Designing a minibinder against an ECF-type sigma factor

The binder covers a mostly helical surface of the RNA polymerase ECF-type sigma factor from an Elusimicrobiota bacterium, where aromatic and aliphatic side chains lie among arginines and glutamates.

Target sequence: MSKEASISNPPILDPETWVDNYGNYLYNFALGRLRNRENAQNVVQETFLAALSARKNFSGKSTERTWLIGILKHKIIDAMRKSYREKPITDVKSDEEAIDQFFDRKTHMAKNMPSAWRLNPKEILENKEFWDTFKKCQEKLPQSARDAFTLREIEKISGKEICAILNITPSNFWVLLHRARLQLRQCLELNWFKDQENL

Starting minibinder, 81 residues: MRRRRRRRRRRRLRREFVPAWDEFFELSDELQEEDDDPTPEEYREALNKFIKKHRDKLTKNQVEFLKFLFKFFKGNLPPEE

The two are predicted to dock like this:
């Protein structure tokens, strides 16, 4: 019998540890997506409550962390849906204006050129400095363009569903997505591939 | 000397990165318009077909950038942690 035992082997879920083990991680994840401390705190709280209610439905096919992240992502999307209904996107600026505003605000990123940059693009995939640069560039995107890009390219949600979440038309979705891709490309050009002597 | 060589190399890689970035999203959008939710394997197959078709026009570095972008955006989640 056993016990450790009493919880058989393998362990399944241990709700008493969730806040200590995952609270800060889930909060920082939600804060990165929502950029609002109150909303981030609320979705983490909602995640733990929803996880408690659904714990009997846990299949054991994923880790506790992965399962909680899945619930959190759902709660983040719910919060985005509410936020965009309360404050709809009213002005989808042209690509040229978005690019100018991005450069005016973000041109002073740290001047640390990646010291280990190598020639081989395959090595870029494994280069932590490139991914750190990409994340910083992504964080500098305007909220709506960042949300459109993240939902489509990171969370792989359909364009139709994204339009419903962000409360926008398909035409406006494409504009936001194009803006995000252009701004990310230029940010990576400036902060990863840039020859300092050209500026 | 070493500084000038590194500078030329960075400029070449930048020139090859920009077209690969644009082409990746164009190909990705075409696939998502034709298939409502392509799998990572379907993206990989489409990428290989594209590379084979355009072998004479793509540089080795552009091919590697395309493979990198597909692996990052369509094969795995980005490293957040």
């Amino acid at each position: 019998m056993s016990k450790e035992a009493s919880i058989s082997n393998p362990p399944i879920l241990d709700p008493e540890t969730w806040v200590d083990n995952y609270g800060n991680y889930l909060y920082n994840f939600a804060l990165g997506r929502l950029r609002n401390r109150e909303n981030a705190q609320n979705v983490v709280q909602e995640t733990f409550l929803a996880a408690l209610s659904a714990r009997k439905n846990f299949s054991g096919k994923s880790t506790e962390r992965t399962w909680l992240i899945g619930i959190l992502k759902h709660k983040i999307i719910d919060a985005m849906r509410k936020s965009y209904r309360e404050k709809p996107i009213t002005d989808v600026k042209s690509d040229e204006e978005a690019i100018d505003q991005f450069f005016d605000r973000k041109t002073h990123m740290a001047k640390n050129m990646p010291s280990a940059w190598r020639l081989n693009p395959k090595e870029i995939l494994e280069n932590k400095e490139f991914w750190d640069t990409f994340k910083k560039c992504q964080e500098k995107l305007p909220q709506s363009a960042r949300d459109a890009f993240t939902l489509r390219e990171i969370e792989k949600i359909s364009g139709k569903e994204i339009c419903a979440i962000l409360n926008i038309t398909p035409s406006n979705f494409w504009v936001l997505l194009h803006r995000a891709r252009l701004q990310l490309r230029q940010c990576l050009e400036l902060n990863w591939f840039k020859d300092q002597e050209n500026l | 000397m070493r500084r000038r060589r590194r500078r030329r190399r960075r400029r070449r890689l930048r020139r090859e990165f920009v077209p690969a970035w644009d082409e990746f999203f164009e190909l990705s959008d075409e696939l998502q318009e034709e298939d409502d939710d392509p799998t990572p394997e379907e993206y990989r197959e489409a990428l290989n077909k594209f590379i084979k078709k355009h072998r004479d026009k793509l540089t080795k570095n552009q091919v590697e950038f395309l493979k990198f972008l597909f692996k990052f955006f369509k094969g795995n989640l980005p490293p957040e942690e």

Every structure and outcome here is a computed prediction, with no binding experiment behind it. Each variant is made from the best design so far, the incumbent, and compared with it. All mutations are in the binder.

1. What do L13Q and F25W in helix 1 do alongside N61Q in helix 3? Result: predicted affinity falls. L13 rests against target W117, L119 and F193, and the polar glutamine keeps none of these contacts. W25 retains the phenylalanine's target partners, while Q61 leaves target P121 for F193 and Q196 as the binder shifts. Lost hydrophobic packing is a plausible cause, though no mutation is tested alone.

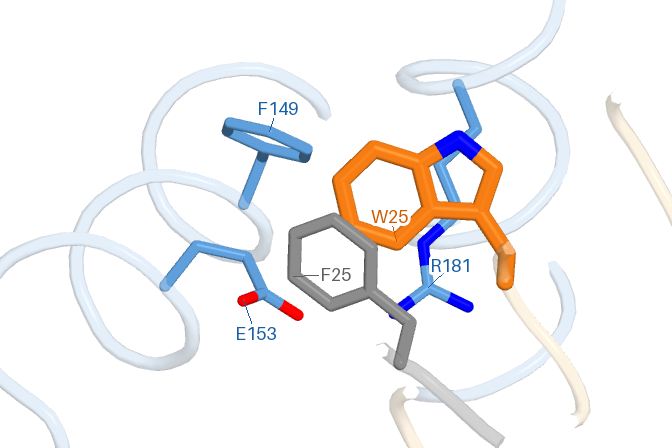
F25W is shown with the old side chain gray, the new one orange, and target F149, E153 and R181 blue. The close-ups each come from a single predicted structure, whose polar contacts are dashed; the description keeps to bonds found in a majority of the models.

2. How does R9P with E64I fare? Result: the modelled interface deteriorates sharply. Position 9 loses target L119, and I64 only grazes target P121, against which the glutamate packed. Proline lacks the backbone hydrogen that a helix uses for hydrogen bonding, so it may also disturb helix 1.

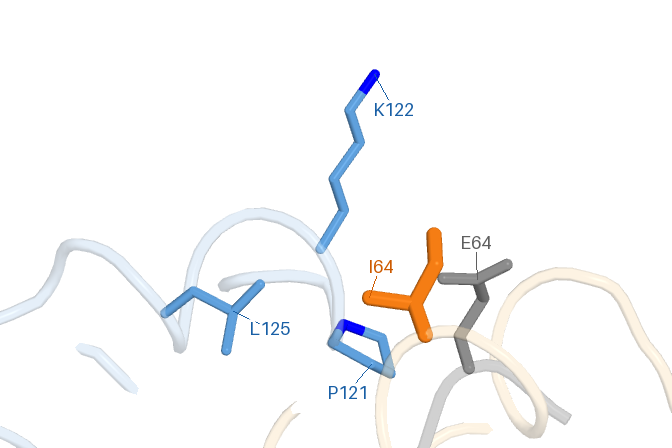
E64I is shown beside target P121, K122 and L125.

3. What follows from F68Y and F73R in helix 3? Result: the variant scores far below the incumbent and cannot be placed reliably on the target. In the incumbent, F68 contacts target I124, L125, F130 and W131, and F73 contacts target F134, F149, E153 and I154. Both sites are largely nonpolar, so burying a hydroxyl or a charge could be costly.

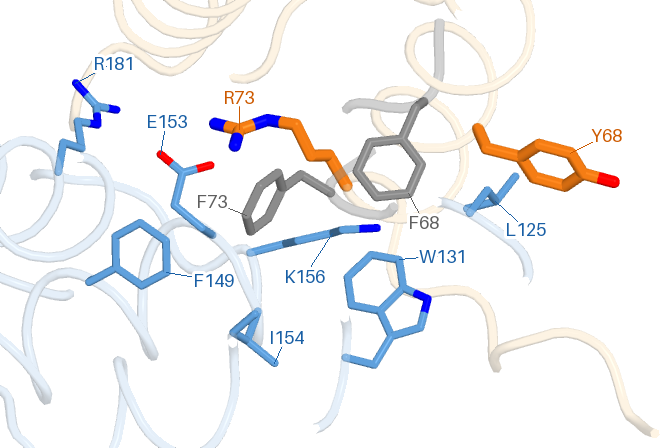
F68Y and F73R are laid onto the earlier design's pose, near target L125, W131, F149 and I154.

4. What happens with F68L and F72Y in the same helix? Result: the pair is predicted to strengthen binding, and both mutations are carried forward. The smaller L68 keeps target L125 and trades its other partners for P121 and K122, while Y72 keeps target W131 but leaves F134. The binder shifts, bringing its F17 against target F130 and its R14 into a salt bridge with target E189. This resettling may account for the gain.

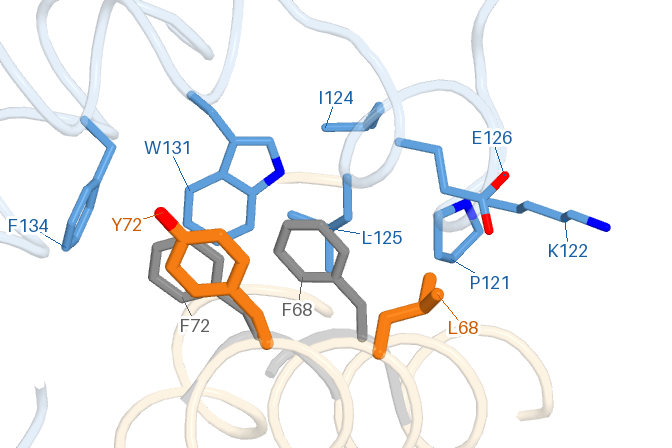
F68L and F72Y are shown with target P121, K122, L125, W131 and F134.

5. How do V18S, N61D and K74E affect the design? Result: predicted affinity falls steeply. In helix 1, S18 hydrogen-bonds to target E189 but gives up the valine's packing against R185 and E189. D61 loses target P121, and the charge reversal at 74 removes a salt bridge to target E153. The new hydrogen bond apparently cannot offset these combined losses.

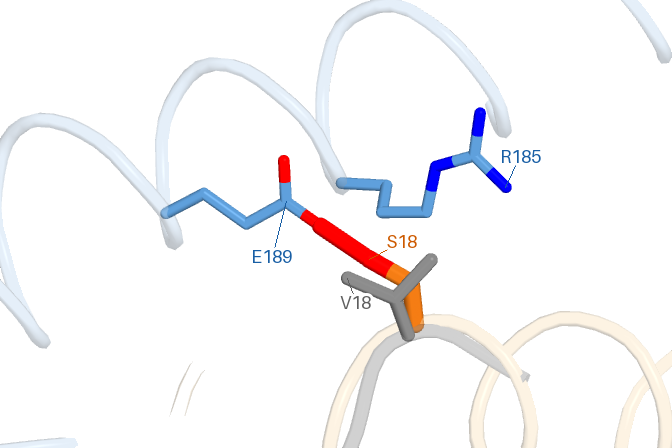
V18S is shown next to target R185 and E189.

6. What comes of combining R3M, F73S and K74M? Result: the combination is predicted to weaken binding greatly, and no dependable bound arrangement emerges. R3 has no lasting target contact in the incumbent, whereas F73 nestles among target W131, F134, F149 and I154, and K74 pairs with target E153. Serine is probably too small and polar for the aromatic site, and methionine cannot form a salt bridge.

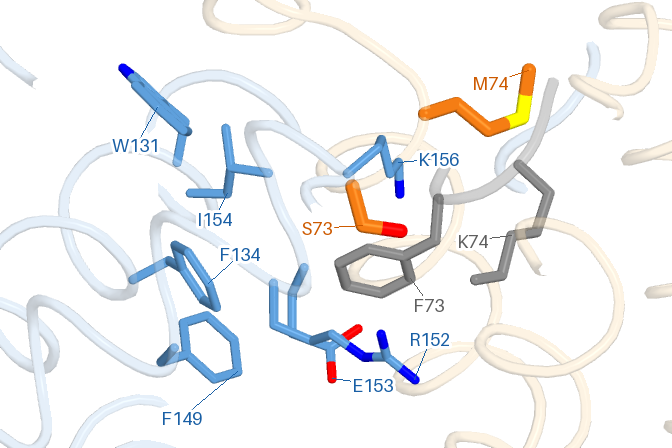
F73S and K74M are shown with target W131, F134, F149, E153 and I154.

7. What is the effect of S28A in helix 1 with K52A in helix 2? Result: the variant scores below the incumbent. S28 only brushes target R152, and neither K52 nor either alanine holds a contact. Elsewhere, binder W21 gains packing against target R181, while binder R14 loses its salt bridge to target E189. Contacts at the mutated positions do not explain the decline.

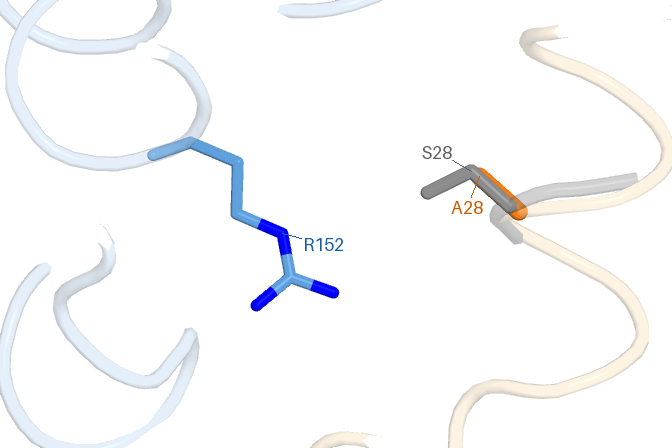
S28A is shown near target R152.

8. How does helix 1 respond to R7Y and D22W? Result: the modelled interface deteriorates markedly. Y7 reaches target Q196, and W22 spreads across target F102, H178, R181, L182 and R185. However, the aspartate's salt bridge to R185 is gone, and the binder shifts, separating its F17, L68 and F73 from target F130, P121 and W131, respectively. The added bulk seems to come at the expense of the existing fit.

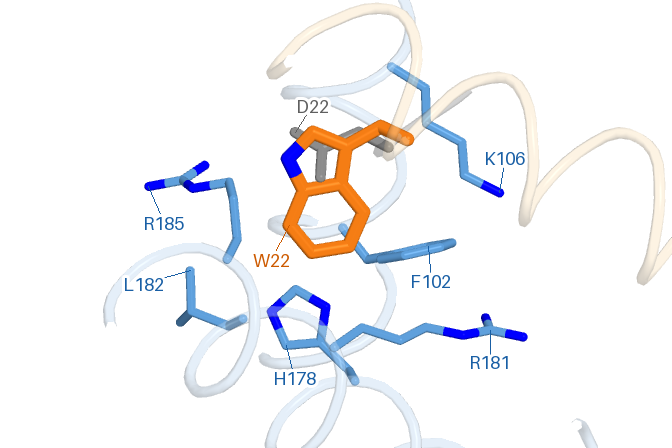
D22W is shown among target F102, H178, R181, L182 and R185.

9. Where do V18N and N61V leave the design? Result: they are predicted to diminish binding. N18 still lies against target R185 and hydrogen-bonds to E189 in place of packing against it. V61 merely skims target L119 and P121, where the asparagine sat against P121. As in variant 5, a polar residue at 18 comes with a change at 61, so their effects cannot be separated.

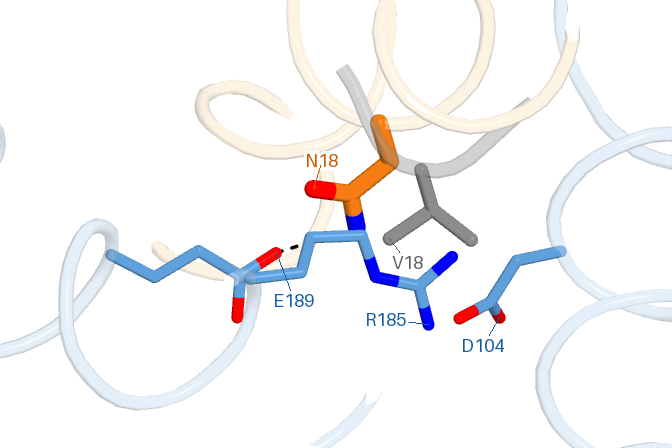
V18N is shown with target D104, R185 and E189, with the old binder laid onto the new pose.

10. What do R9H, D37L and F73V do together? Result: predicted affinity falls a long way, and the binder's placement becomes uncertain. In the incumbent, R9 contacts target L119, and loop residue D37 lightly touches target K156. Valine keeps position 73 nonpolar but has much less reach than phenylalanine. Size may therefore matter there, although the other mutations could contribute.

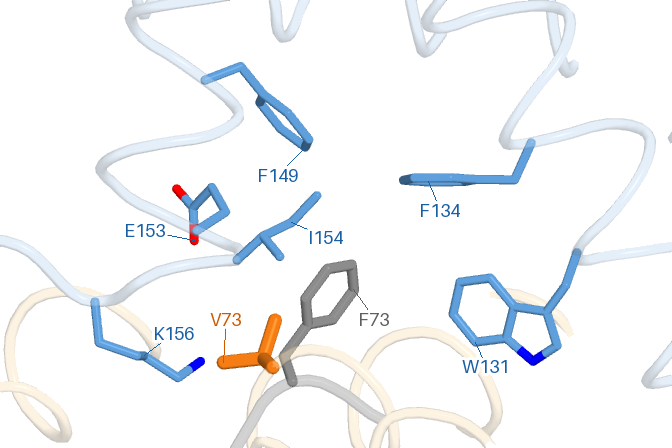
F73V is shown with target W131, F134, F149 and I154.

11. How does F25A with N61T compare? Result: it scores far below the incumbent, with no trustworthy model of the complex. The F25 ring lies against target F149, E153 and R181, a span that alanine's methyl group is unlikely to fill. Threonine at 61 may also disturb the contact with target P121.

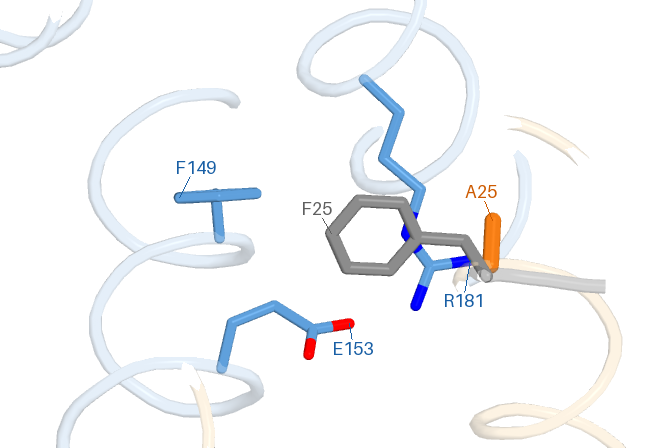
F25A is shown beside target F149, E153 and R181.

12. What happens when helix 1 carries L13Q and F17S? Result: binding is predicted to weaken severely, and the binder cannot be positioned with confidence. In the incumbent, L13 meets target L119, and F17 sits among target F130, L188 and F193. Polar replacements on successive helical turns probably leave this hydrophobic patch without a suitable partner.

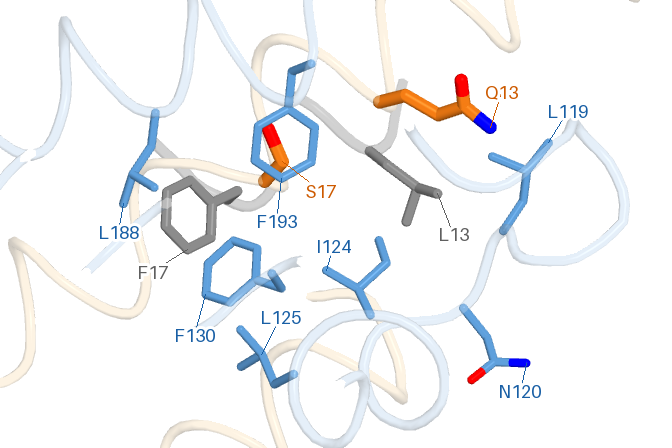
L13Q and F17S are laid onto the earlier design's pose, near target L119, F130, L188 and F193.

13. What follows from R10I in helix 1 and E80V in the terminal loop? Result: the modelled interface improves, and this variant becomes the incumbent. R10 contacts target M113 and F193 and forms a salt bridge with D195, whereas I10 lies against target L119, F193, Q196 and E197. Binder R6 also gains hydrogen bonds to Q196. Position 80 has no persistent contact before or after, so the isoleucine's nonpolar fit is the likelier explanation, though it is not isolated.

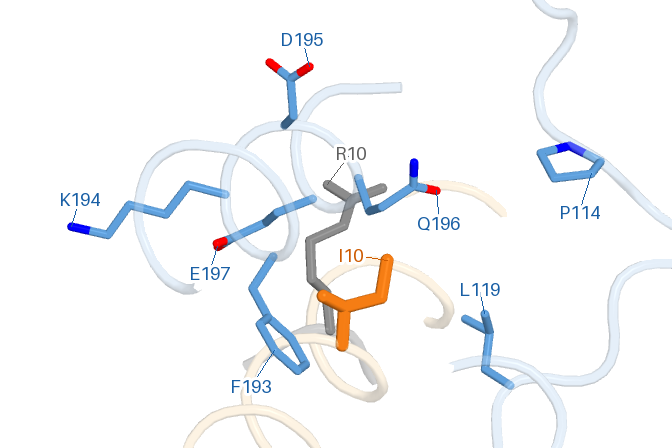
R10I is shown with target L119, F193, D195, Q196 and E197.

14. How does Y43R in helix 2 fare with K74E? Result: predicted affinity falls sharply, and the binder adopts a different arrangement on the target. Position 74 loses its salt bridge to target E153 and only brushes K156. Neither residue at 43 holds a target contact, so any effect of Y43R is presumably indirect, perhaps through the binder's own fold.

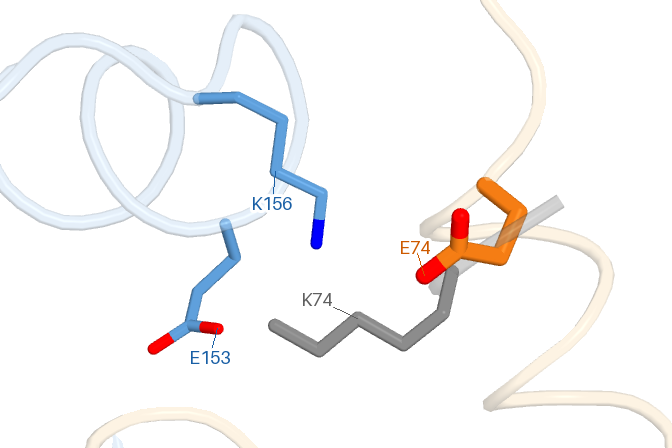
K74E is shown near target E153 and K156.

15. What comes of Q32R and E34L with K74E? Result: the set is predicted to boost binding, and all three mutations are kept. At the end of helix 1, Q32 contacts target R152 and W174. Its replacement, R32, hydrogen-bonds to the R152 backbone and forms a salt bridge with target E153, despite the nearby positive charges of R152 and K156. In the following loop, where E34 has no stable partner, L34 covers target G159, K160, P170, F173 and W174 and makes a backbone hydrogen bond with G159. K74E again removes a salt bridge to E153, but R32 and the new packing may compensate, which would fit the poor outcomes of variants 5 and 14 without them.

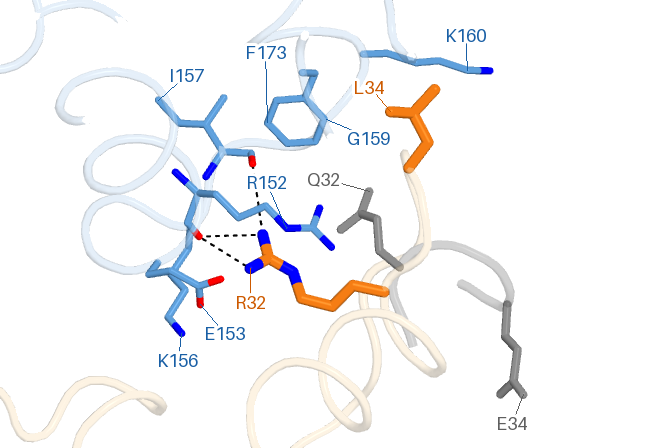
Q32R and E34L are shown with target R152, E153, K156, G159, K160 and F173.

Variant 15 is the best design overall. It carries R10I, Q32R, E34L, F68L, F72Y, K74E and E80V, scores far above the start, and has a confidently predicted interface.

Final sequence: MRRRRRRRRIRRLRREFVPAWDEFFELSDELRELDDDPTPEEYREALNKFIKKHRDKLTKNQVEFLKLLFKYFEGNLPPVE

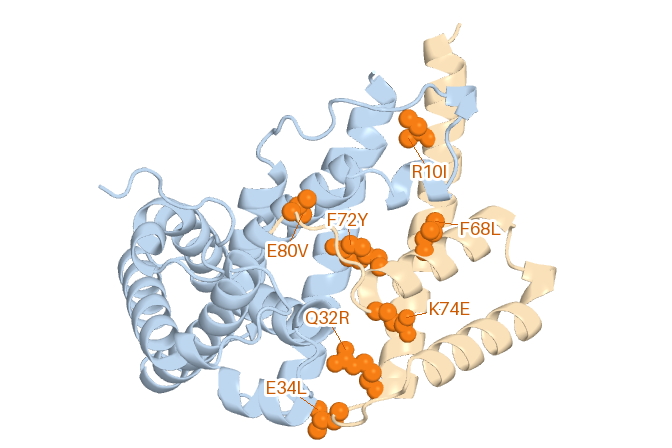
The whole final complex is shown with the target pale blue, the binder pale orange, and side chains that differ from the start as orange spheres.

Against this target, the predictions favor an aromatic core on binder helices 1 and 3. F17 faces target F130, L188 and F193, while F25 and F73 gather around target F149. W21, never mutated, lies against target L184, R185 and L188. Aliphatic side chains extend the core: I10 and L13 by target L119, V18 by target R185, L68 by target L125, and L34 by target F173 and W174. Binder Y72 adds a ring against target W131.

Around this core, the predictions favor complementary charges: binder R14 for target E189, D22 for target R185, D29 for target R152 and R181, and a positive residue at 32 or 74 for target E153. They argue against small or polar replacements in the core, proline within helix 1, bulk at 22, and leaving target E153 unpaired. Because every variant combines mutations, each of these preferences remains an inference.